The binder covers a surface of beta strands, loops and a short helix on a cupin domain from Pseudonocardia, where aromatic and aliphatic side chains lie alongside several arginines. It is a 92-residue minibinder that meets this surface with two helices, a strand and nearby loops.

Target sequence: MDGQAASSSFHSRSITVAPGEDRPHDEDEWQGALIVVEAGEIELRCKAGGRRTFRTGAVLWFTGLDLASVHNPGTEPAVFRGITRG

Starting binder: NPDHMELSPEQLEEMLPALKGFKPDQGKEILDAIADLASKVGKGADDLVIDIIAQPDGSLLAIFNISRNGVPSKKYLHAWKDAKGRLRLRVR

Co-folded model of the target and the binder:
Amino acid sequence: MDGQAASSSFHSRSITVAPGEDRPHDEDEWQGALIVVEAGEIELRCKAGGRRTFRTGAVLWFTGLDLASVHNPGTEPAVFRGITRG
Amino acid sequence: NPDHMELSPEQLEEMLPALKGFKPDQGKEILDAIADLASKVGKGADDLVIDIIAQPDGSLLAIFNISRNGVPSKKYLHAWKDAKGRLRLRVR
């Protein structure tokens, strides 16, 4: 079939954040990714001091945020997945 | 990088159920539009949360919940199929 683009796929990468772990935010790591919370909960901690927790099913965007870290405030492992265009 | 996995259309729909009402190429176009708008509205924000909702009429609504210096705002992306089955996108 003419005109079909093979390069239109999407790719993903997941990260597990241990209970109580505070993972520093690296803008280059998640450039252009849609973030899906797949298990547990994560707490976004902004550089200005604000904190907000998101549960399984949330869709987030990290690129261009004033984000300092991603923390797991719970007692179970948290998993989030970044989806990028191929 | 061996940590990256290519996602099939089925895997994308499993992760983002609101895409189920669209053809695979339309779903990819919707995701592209969501990512493009996210990059514009999320610049300098404290956080950006995107609610991706399947509406009863079969359309998709993406709600961009933006927090900036503690002040909330919203942006909307609406995706639907016109009478000819073509994908339409509107930011509001």
């Amino acid at each position: 079939m003419d005109g079909q683009a093979a390069s239109s796929s999407f790719h993903s990468r997941s990260i597990t954040v241990a209970p109580g772990e505070d993972r520093p935010h690296d803008e280059d790591e998640w450039q252009g990714a849609l973030i899906v919370v797949e298990a547990g909960e994560i707490e976004l901690r902004c550089k200005a001091g604000g904190r907000r927790t998101f549960r399984t099913g949330a869709v987030l965007w990290f690129t261009g945020l004033d984000l300092a870290s991603v923390h797991n405030p719970g007692t179970e492992p948290a998993v989030f997945r970044g989806i990028t265009r191929g | 990088n061996p940590d990256h996995m290519e996602l099939s259309p089925e895997q994308l729909e499993e992760m983002l159920p609101a895409l189920k009402g669209f053809k695979p190429d339309q779903g990819k176009e919707i995701l592209d539009a969501i990512a493009d708008l996210a990059s514009k509205v999320g610049k300098g924000a404290d956080d950006l949360v995107i609610d991706i909702i399947a509406q009863p009429d079969g359309s998709l609504l993406a709600i961009f919940n933006i927090s900036r210096n503690g002040v909330p705002s919203k942006k909307y992306l609406h995706a639907w199929k016109d009478a000819k089955g073509r994908l339409r996108l509107r930011v509001r």

None of these binders has been made or assayed, so every structure and binding effect is a computed prediction. Each mutant is compared with the current lead, the best design up to that point, and every change is to a binder residue.

## Mutant 1: L7K

Q: Is the L7K mutant predicted to be a stronger binder than the starting design?

A: No, it is predicted to be weaker. In the binder's opening loop, L7 forms a backbone hydrogen bond with target F10 and rests against target F10, H11, S12 and I83. The mutant cannot be placed reliably, but a charged lysine probably suits this partly hydrophobic patch poorly.

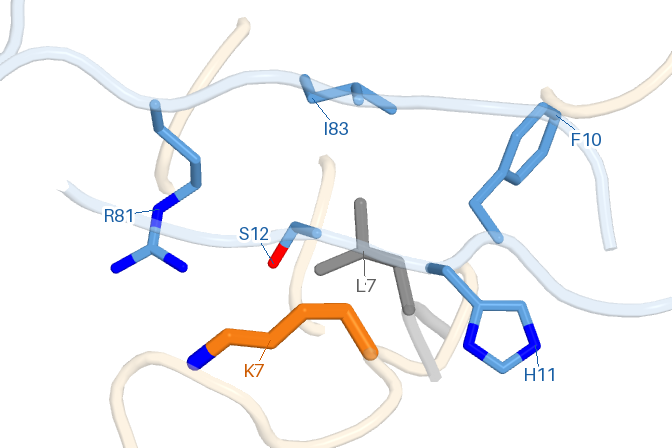
L7K, with the old side chain in gray, the new one in orange, and target F10, H11, S12, R81 and I83 in blue. These views use one predicted model apiece and draw its polar contacts as dashes; a bond that most other predictions lack is treated as absent in the text.

## Mutant 2: I50N

Q: If I50N were made, would you expect a stronger or weaker binder?

A: Far weaker, by prediction. On the binder's first strand, I50 pairs its backbone with target V59. Asparagine could make the same bond, so the likely problem is its smaller, polar side chain, although the mutant's position on the target is uncertain.

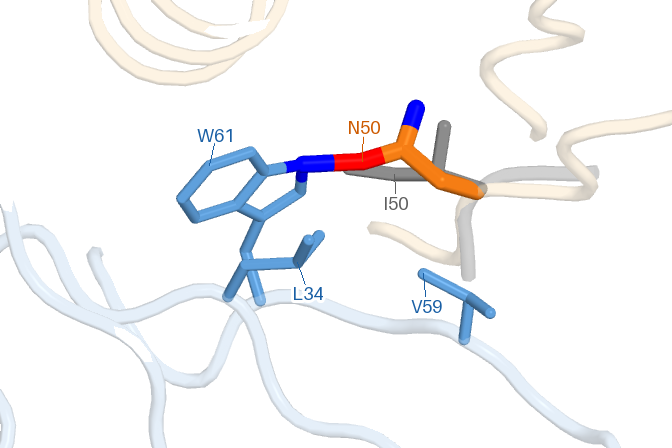
I50N beside target L34, V59 and W61.

## Mutant 3: A38Y

Q: A38Y would impair predicted recognition of the target. True?

A: True, modelled recognition suffers badly. A38, in the binder's second helix, sets its methyl group against target W61. No dependable complex emerges with tyrosine, whose ring may be too large for the space.

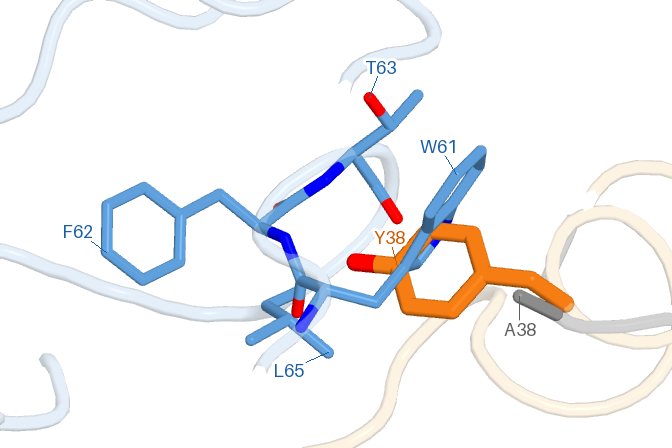
A38Y laid onto the earlier design's pose, with target W61, F62, T63 and L65.

## Mutant 4: G42D

Q: Imagine a binder that differs from the current lead only by G42D. How would its predicted affinity compare?

A: It is predicted to be much lower. G42, in the binder's second helix, only grazes the target loop at T63, G64 and L65. The mutant's placement is unresolved, but a charged side chain may be hard to fit so near that loop.

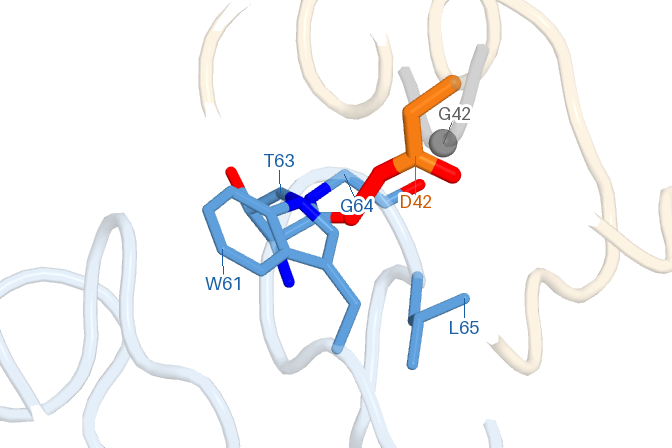
G42D with target W61, T63, G64 and L65.

## Mutant 5: I50V

Q: Would you expect I50V to loosen this binder's hold on the target?

A: Yes, the computed hold loosens greatly. Valine keeps isoleucine's branching but is one carbon smaller, which suggests that reach matters here. The modelled complex is too uncertain to show whether the backbone bond to target V59 survives.

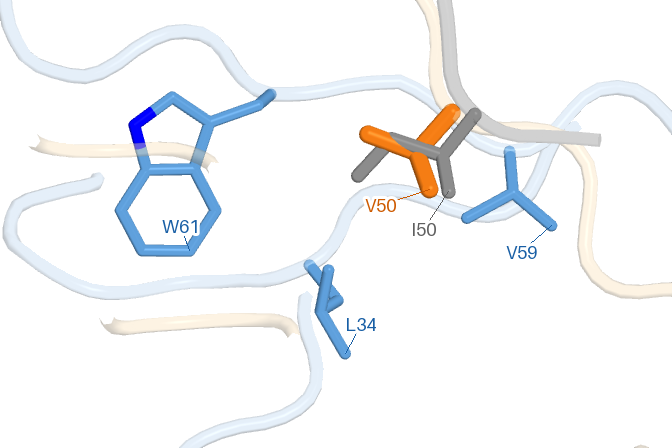
I50V laid onto the earlier design's pose, with target L34, V59 and W61.

## Mutant 6: D47T

Q: Is the D47T mutant predicted to bind more strongly than the current lead?

A: Yes, it is predicted to bind far more strongly. On the binder's first strand, D47 forms a salt bridge with target R52, which threonine replaces with a hydrogen bond. Threonine favors strands and costs less to shield from water, which may outweigh the lost charge pair. D47T is carried forward as the current lead.

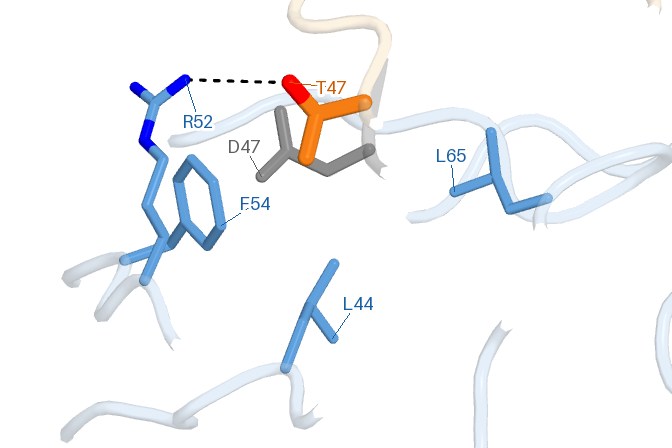
D47T among target L44, R52, F54 and L65.

## Mutant 7: L48S

Q: If L48S were made, would you predict a stronger or weaker binder?

A: Much weaker, as modelled. Leucine and serine at this strand position both touch target W61 and pair with its backbone, while the mutant loses binder H4's contact with target H11. Small, polar serine probably covers the tryptophan ring much less well.

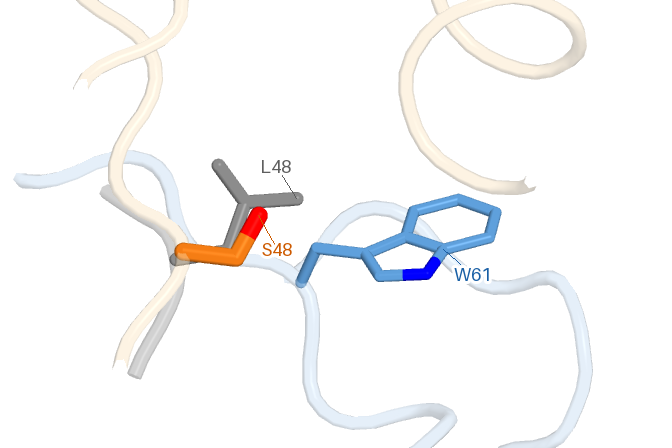
L48S next to target W61.

## Mutant 8: I52W

Q: I52W would impair modelled recognition of the target. True?

A: True, predicted recognition falls sharply. I52, on the binder's first strand, leans on target V59, whereas tryptophan finds no lasting contact. Binder S39 also leaves target W61, although binder L16 reaches target I83 and binder G44 gains a backbone bond to target G64. The bulky ring may shift how the binder sits.

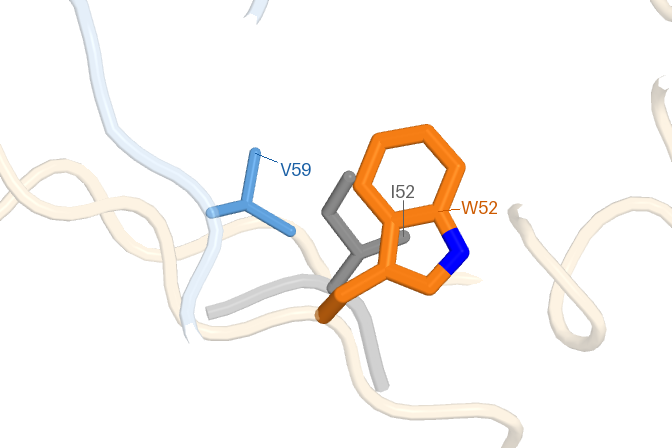
I52W next to target V59.

## Mutant 9: I50M

Q: Imagine the current lead with only I50M added. How would its predicted affinity compare?

A: Computed affinity is roughly unchanged. Methionine keeps isoleucine's backbone bond and packing with target V59, and also reaches target L34, L60 and W61. The cost of ordering a flexible side chain may cancel the wider contact. The current lead keeps isoleucine.

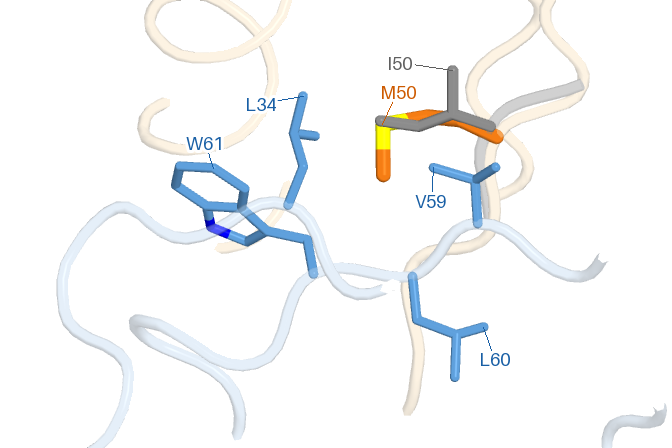
I50M with target L34, V59, L60 and W61.

## Mutant 10: E6L

Q: Would you expect E6L to loosen the binder's hold?

A: No, the predicted hold stays about the same. E6, in the binder's opening loop, hydrogen-bonds to target S9 and lies against target S9 and H11. Leucine keeps only the contact with target H11, which binder H4 loses. The glutamate's bond seems dispensable, but the change is not kept.

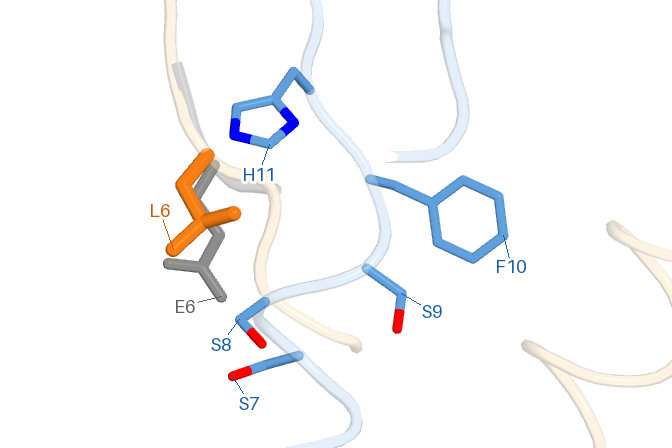
E6L along target S7, S8, S9, F10 and H11.

## Mutant 11: G42Y

Q: Is the G42Y mutant expected to be a stronger binder than the current lead?

A: No, it is modelled as weaker. Where glycine skims the target loop, tyrosine presses against target W61, T63 and G64. Binder L31 gains contact with target L34, while binder L12 loses target F10. Together with G42D, this suggests that the helix fits best with no side chain here.

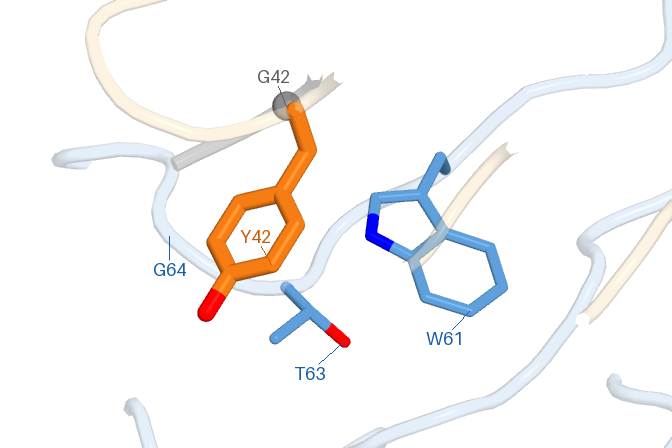
G42Y beside target W61, T63 and G64.

## Mutant 12: A45M

Q: If A45M were made, would you expect stronger or weaker binding?

A: Weaker, by prediction. In this binder loop, alanine and methionine alike only brush target G64, L65 and D66, and elsewhere binder L31 gains contact with target L34. These contacts do not explain the decline.

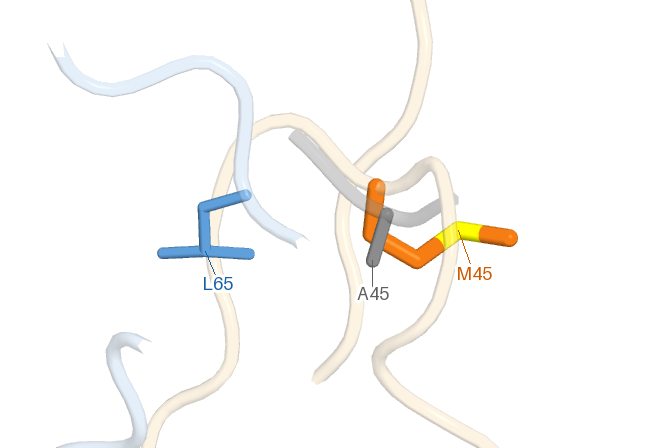
A45M near target L65.

## Mutant 13: I50V with T47 in place

Q: I50V would impair predicted recognition now that the binder carries T47. True?

A: True, computed recognition is impaired. Valine retains the backbone bond to target V59 but no longer nestles against that residue, and neither does binder I52. Binder G44 gains a backbone bond to target G64, apparently too little to offset the lost packing.

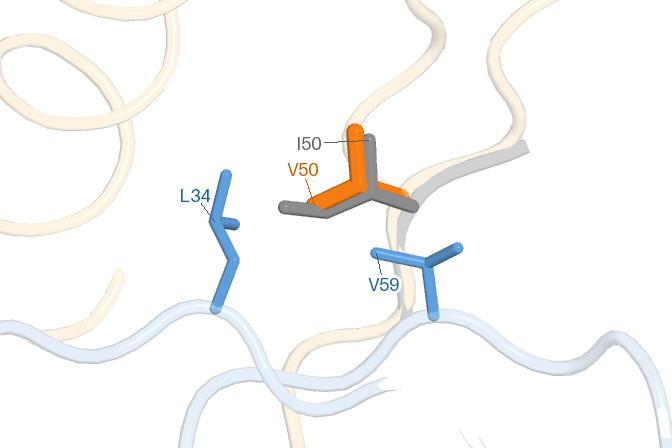
I50V with target L34 and V59.

## Mutant 14: S39A

Q: Imagine a binder that departs from the current lead only by S39A. How would its modelled affinity compare?

A: It is predicted to be comparable. Either residue at this site in the second helix touches target W61, so the hydroxyl seems unnecessary. Binder H4 loses target H11 and binder T47 loses its hydrogen bond to target R52, at no evident net cost. The current lead keeps serine.

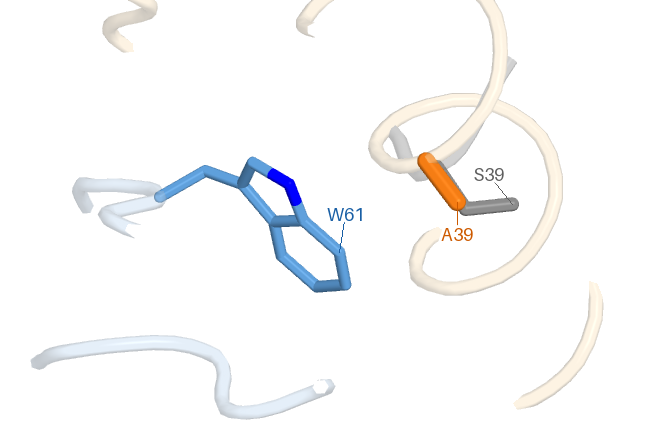
S39A beside target W61.

## Mutant 15: M15Y

Q: Would you expect M15Y to loosen the binder's hold on the target?

A: No, it tightens the predicted hold. M15, in the binder's first helix, lies against target R81 and I83. Tyrosine keeps both, reaches target E38 and hydrogen-bonds to target R81. A ring with a polar tip plausibly suits this boundary between hydrophobic and charged surface.

Elsewhere, binder L12 meets target I83, binder K28 meets target S8, and binder G44 gains a backbone bond to target G64. Binder L7 loses target H11, binder S39 loses target W61, and binder D36 gives up its salt bridge with target R85. M15Y joins D47T in the current lead.

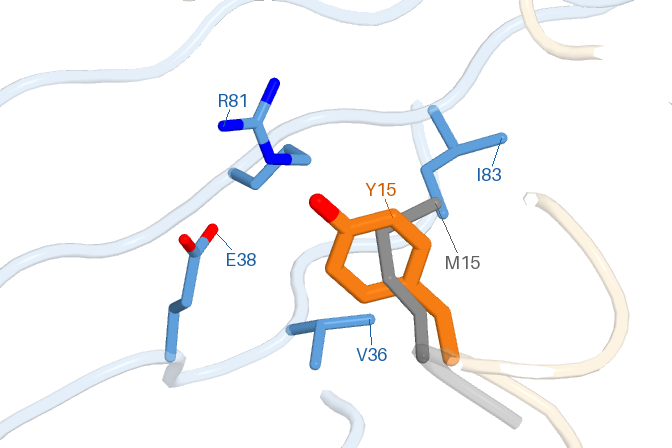
M15Y among target V36, E38, R81 and I83.

## Mutant 16: G44D

Q: Is the G44D mutant predicted to be a stronger binder than the current lead?

A: No, it is computed to be weaker. This loop position keeps its backbone bond to target G64, but binder D46 loses contact with target C46 and also moves away from the like charge of target D66. Those effects are mixed, and the loop may simply need glycine's backbone freedom.

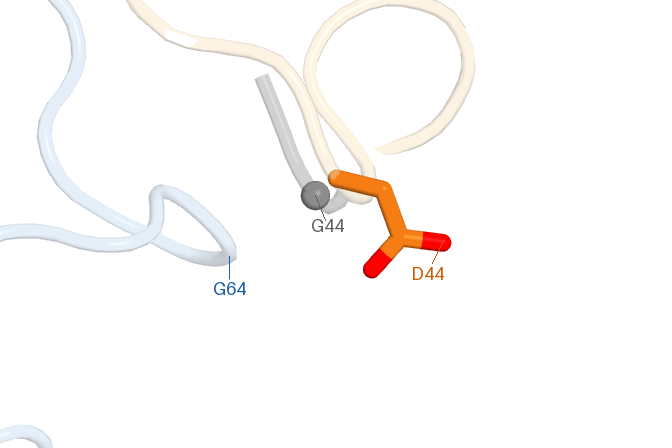
G44D next to target G64.

## Mutant 17: V49L

Q: If V49L were made, would you predict a stronger or weaker binder?

A: Stronger, as modelled. V49, on the binder's first strand, sits against target F54 and L60. Leucine keeps both and adds target A58, while binder K28 loses contact with target S8. The longer side chain probably fills this hydrophobic patch better, and V49L is kept.

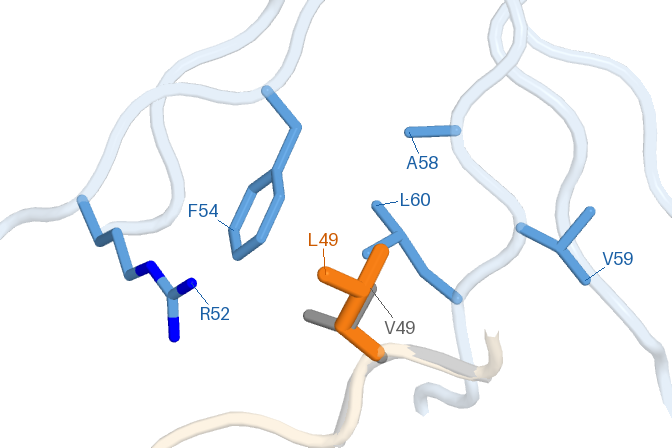
V49L with target R52, F54, A58, V59 and L60.

## What this target wants from a binder

The best design overall carries M15Y/D47T/V49L and is predicted to bind far better than the start.

Final binder: NPDHMELSPEQLEEYLPALKGFKPDQGKEILDAIADLASKVGKGADTLLIDIIAQPDGSLLAIFNISRNGVPSKKYLHAWKDAKGRLRLRVR

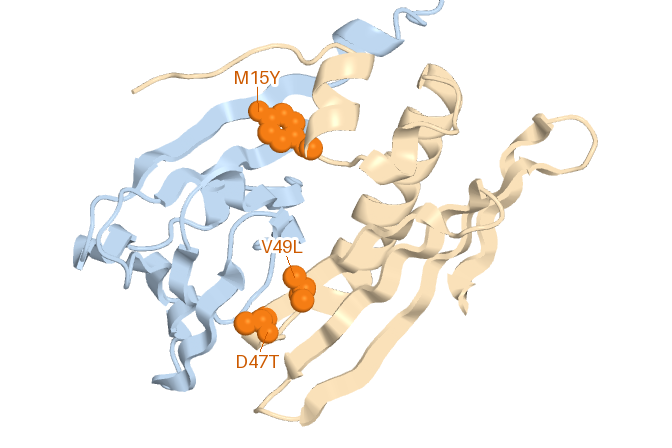
The whole final complex, with the target in pale blue, the binder in pale orange and the M15Y/D47T/V49L side chains as orange spheres.

The predictions favor a binder strand that pairs its backbone with target V59 and W61 and supports that pairing with sizeable aliphatic side chains. That means leucine at binder positions 48 and 49, isoleucine or methionine at 50, and isoleucine over tryptophan at 52. At binder position 47 they prefer threonine, which in the final complex rests against target L44 and F54, to an aspartate with a salt bridge.

Beyond the strand, they favor hydrophobic leucine at binder position 7, beside target F10 and I83, and tyrosine at binder position 15, where it can both cover and hydrogen-bond to target R81. Facing the target loop from W61 to D66, they favor the binder's small residues A38, G42, G44 and A45. Binder positions 6 and 39 each tolerate the one alternative tried.

The changes to avoid, by these predictions, are lysine at binder position 7, shorter or polar side chains at 48 and 50, a bulky ring at 52, and added bulk or negative charge at the small positions along the target loop.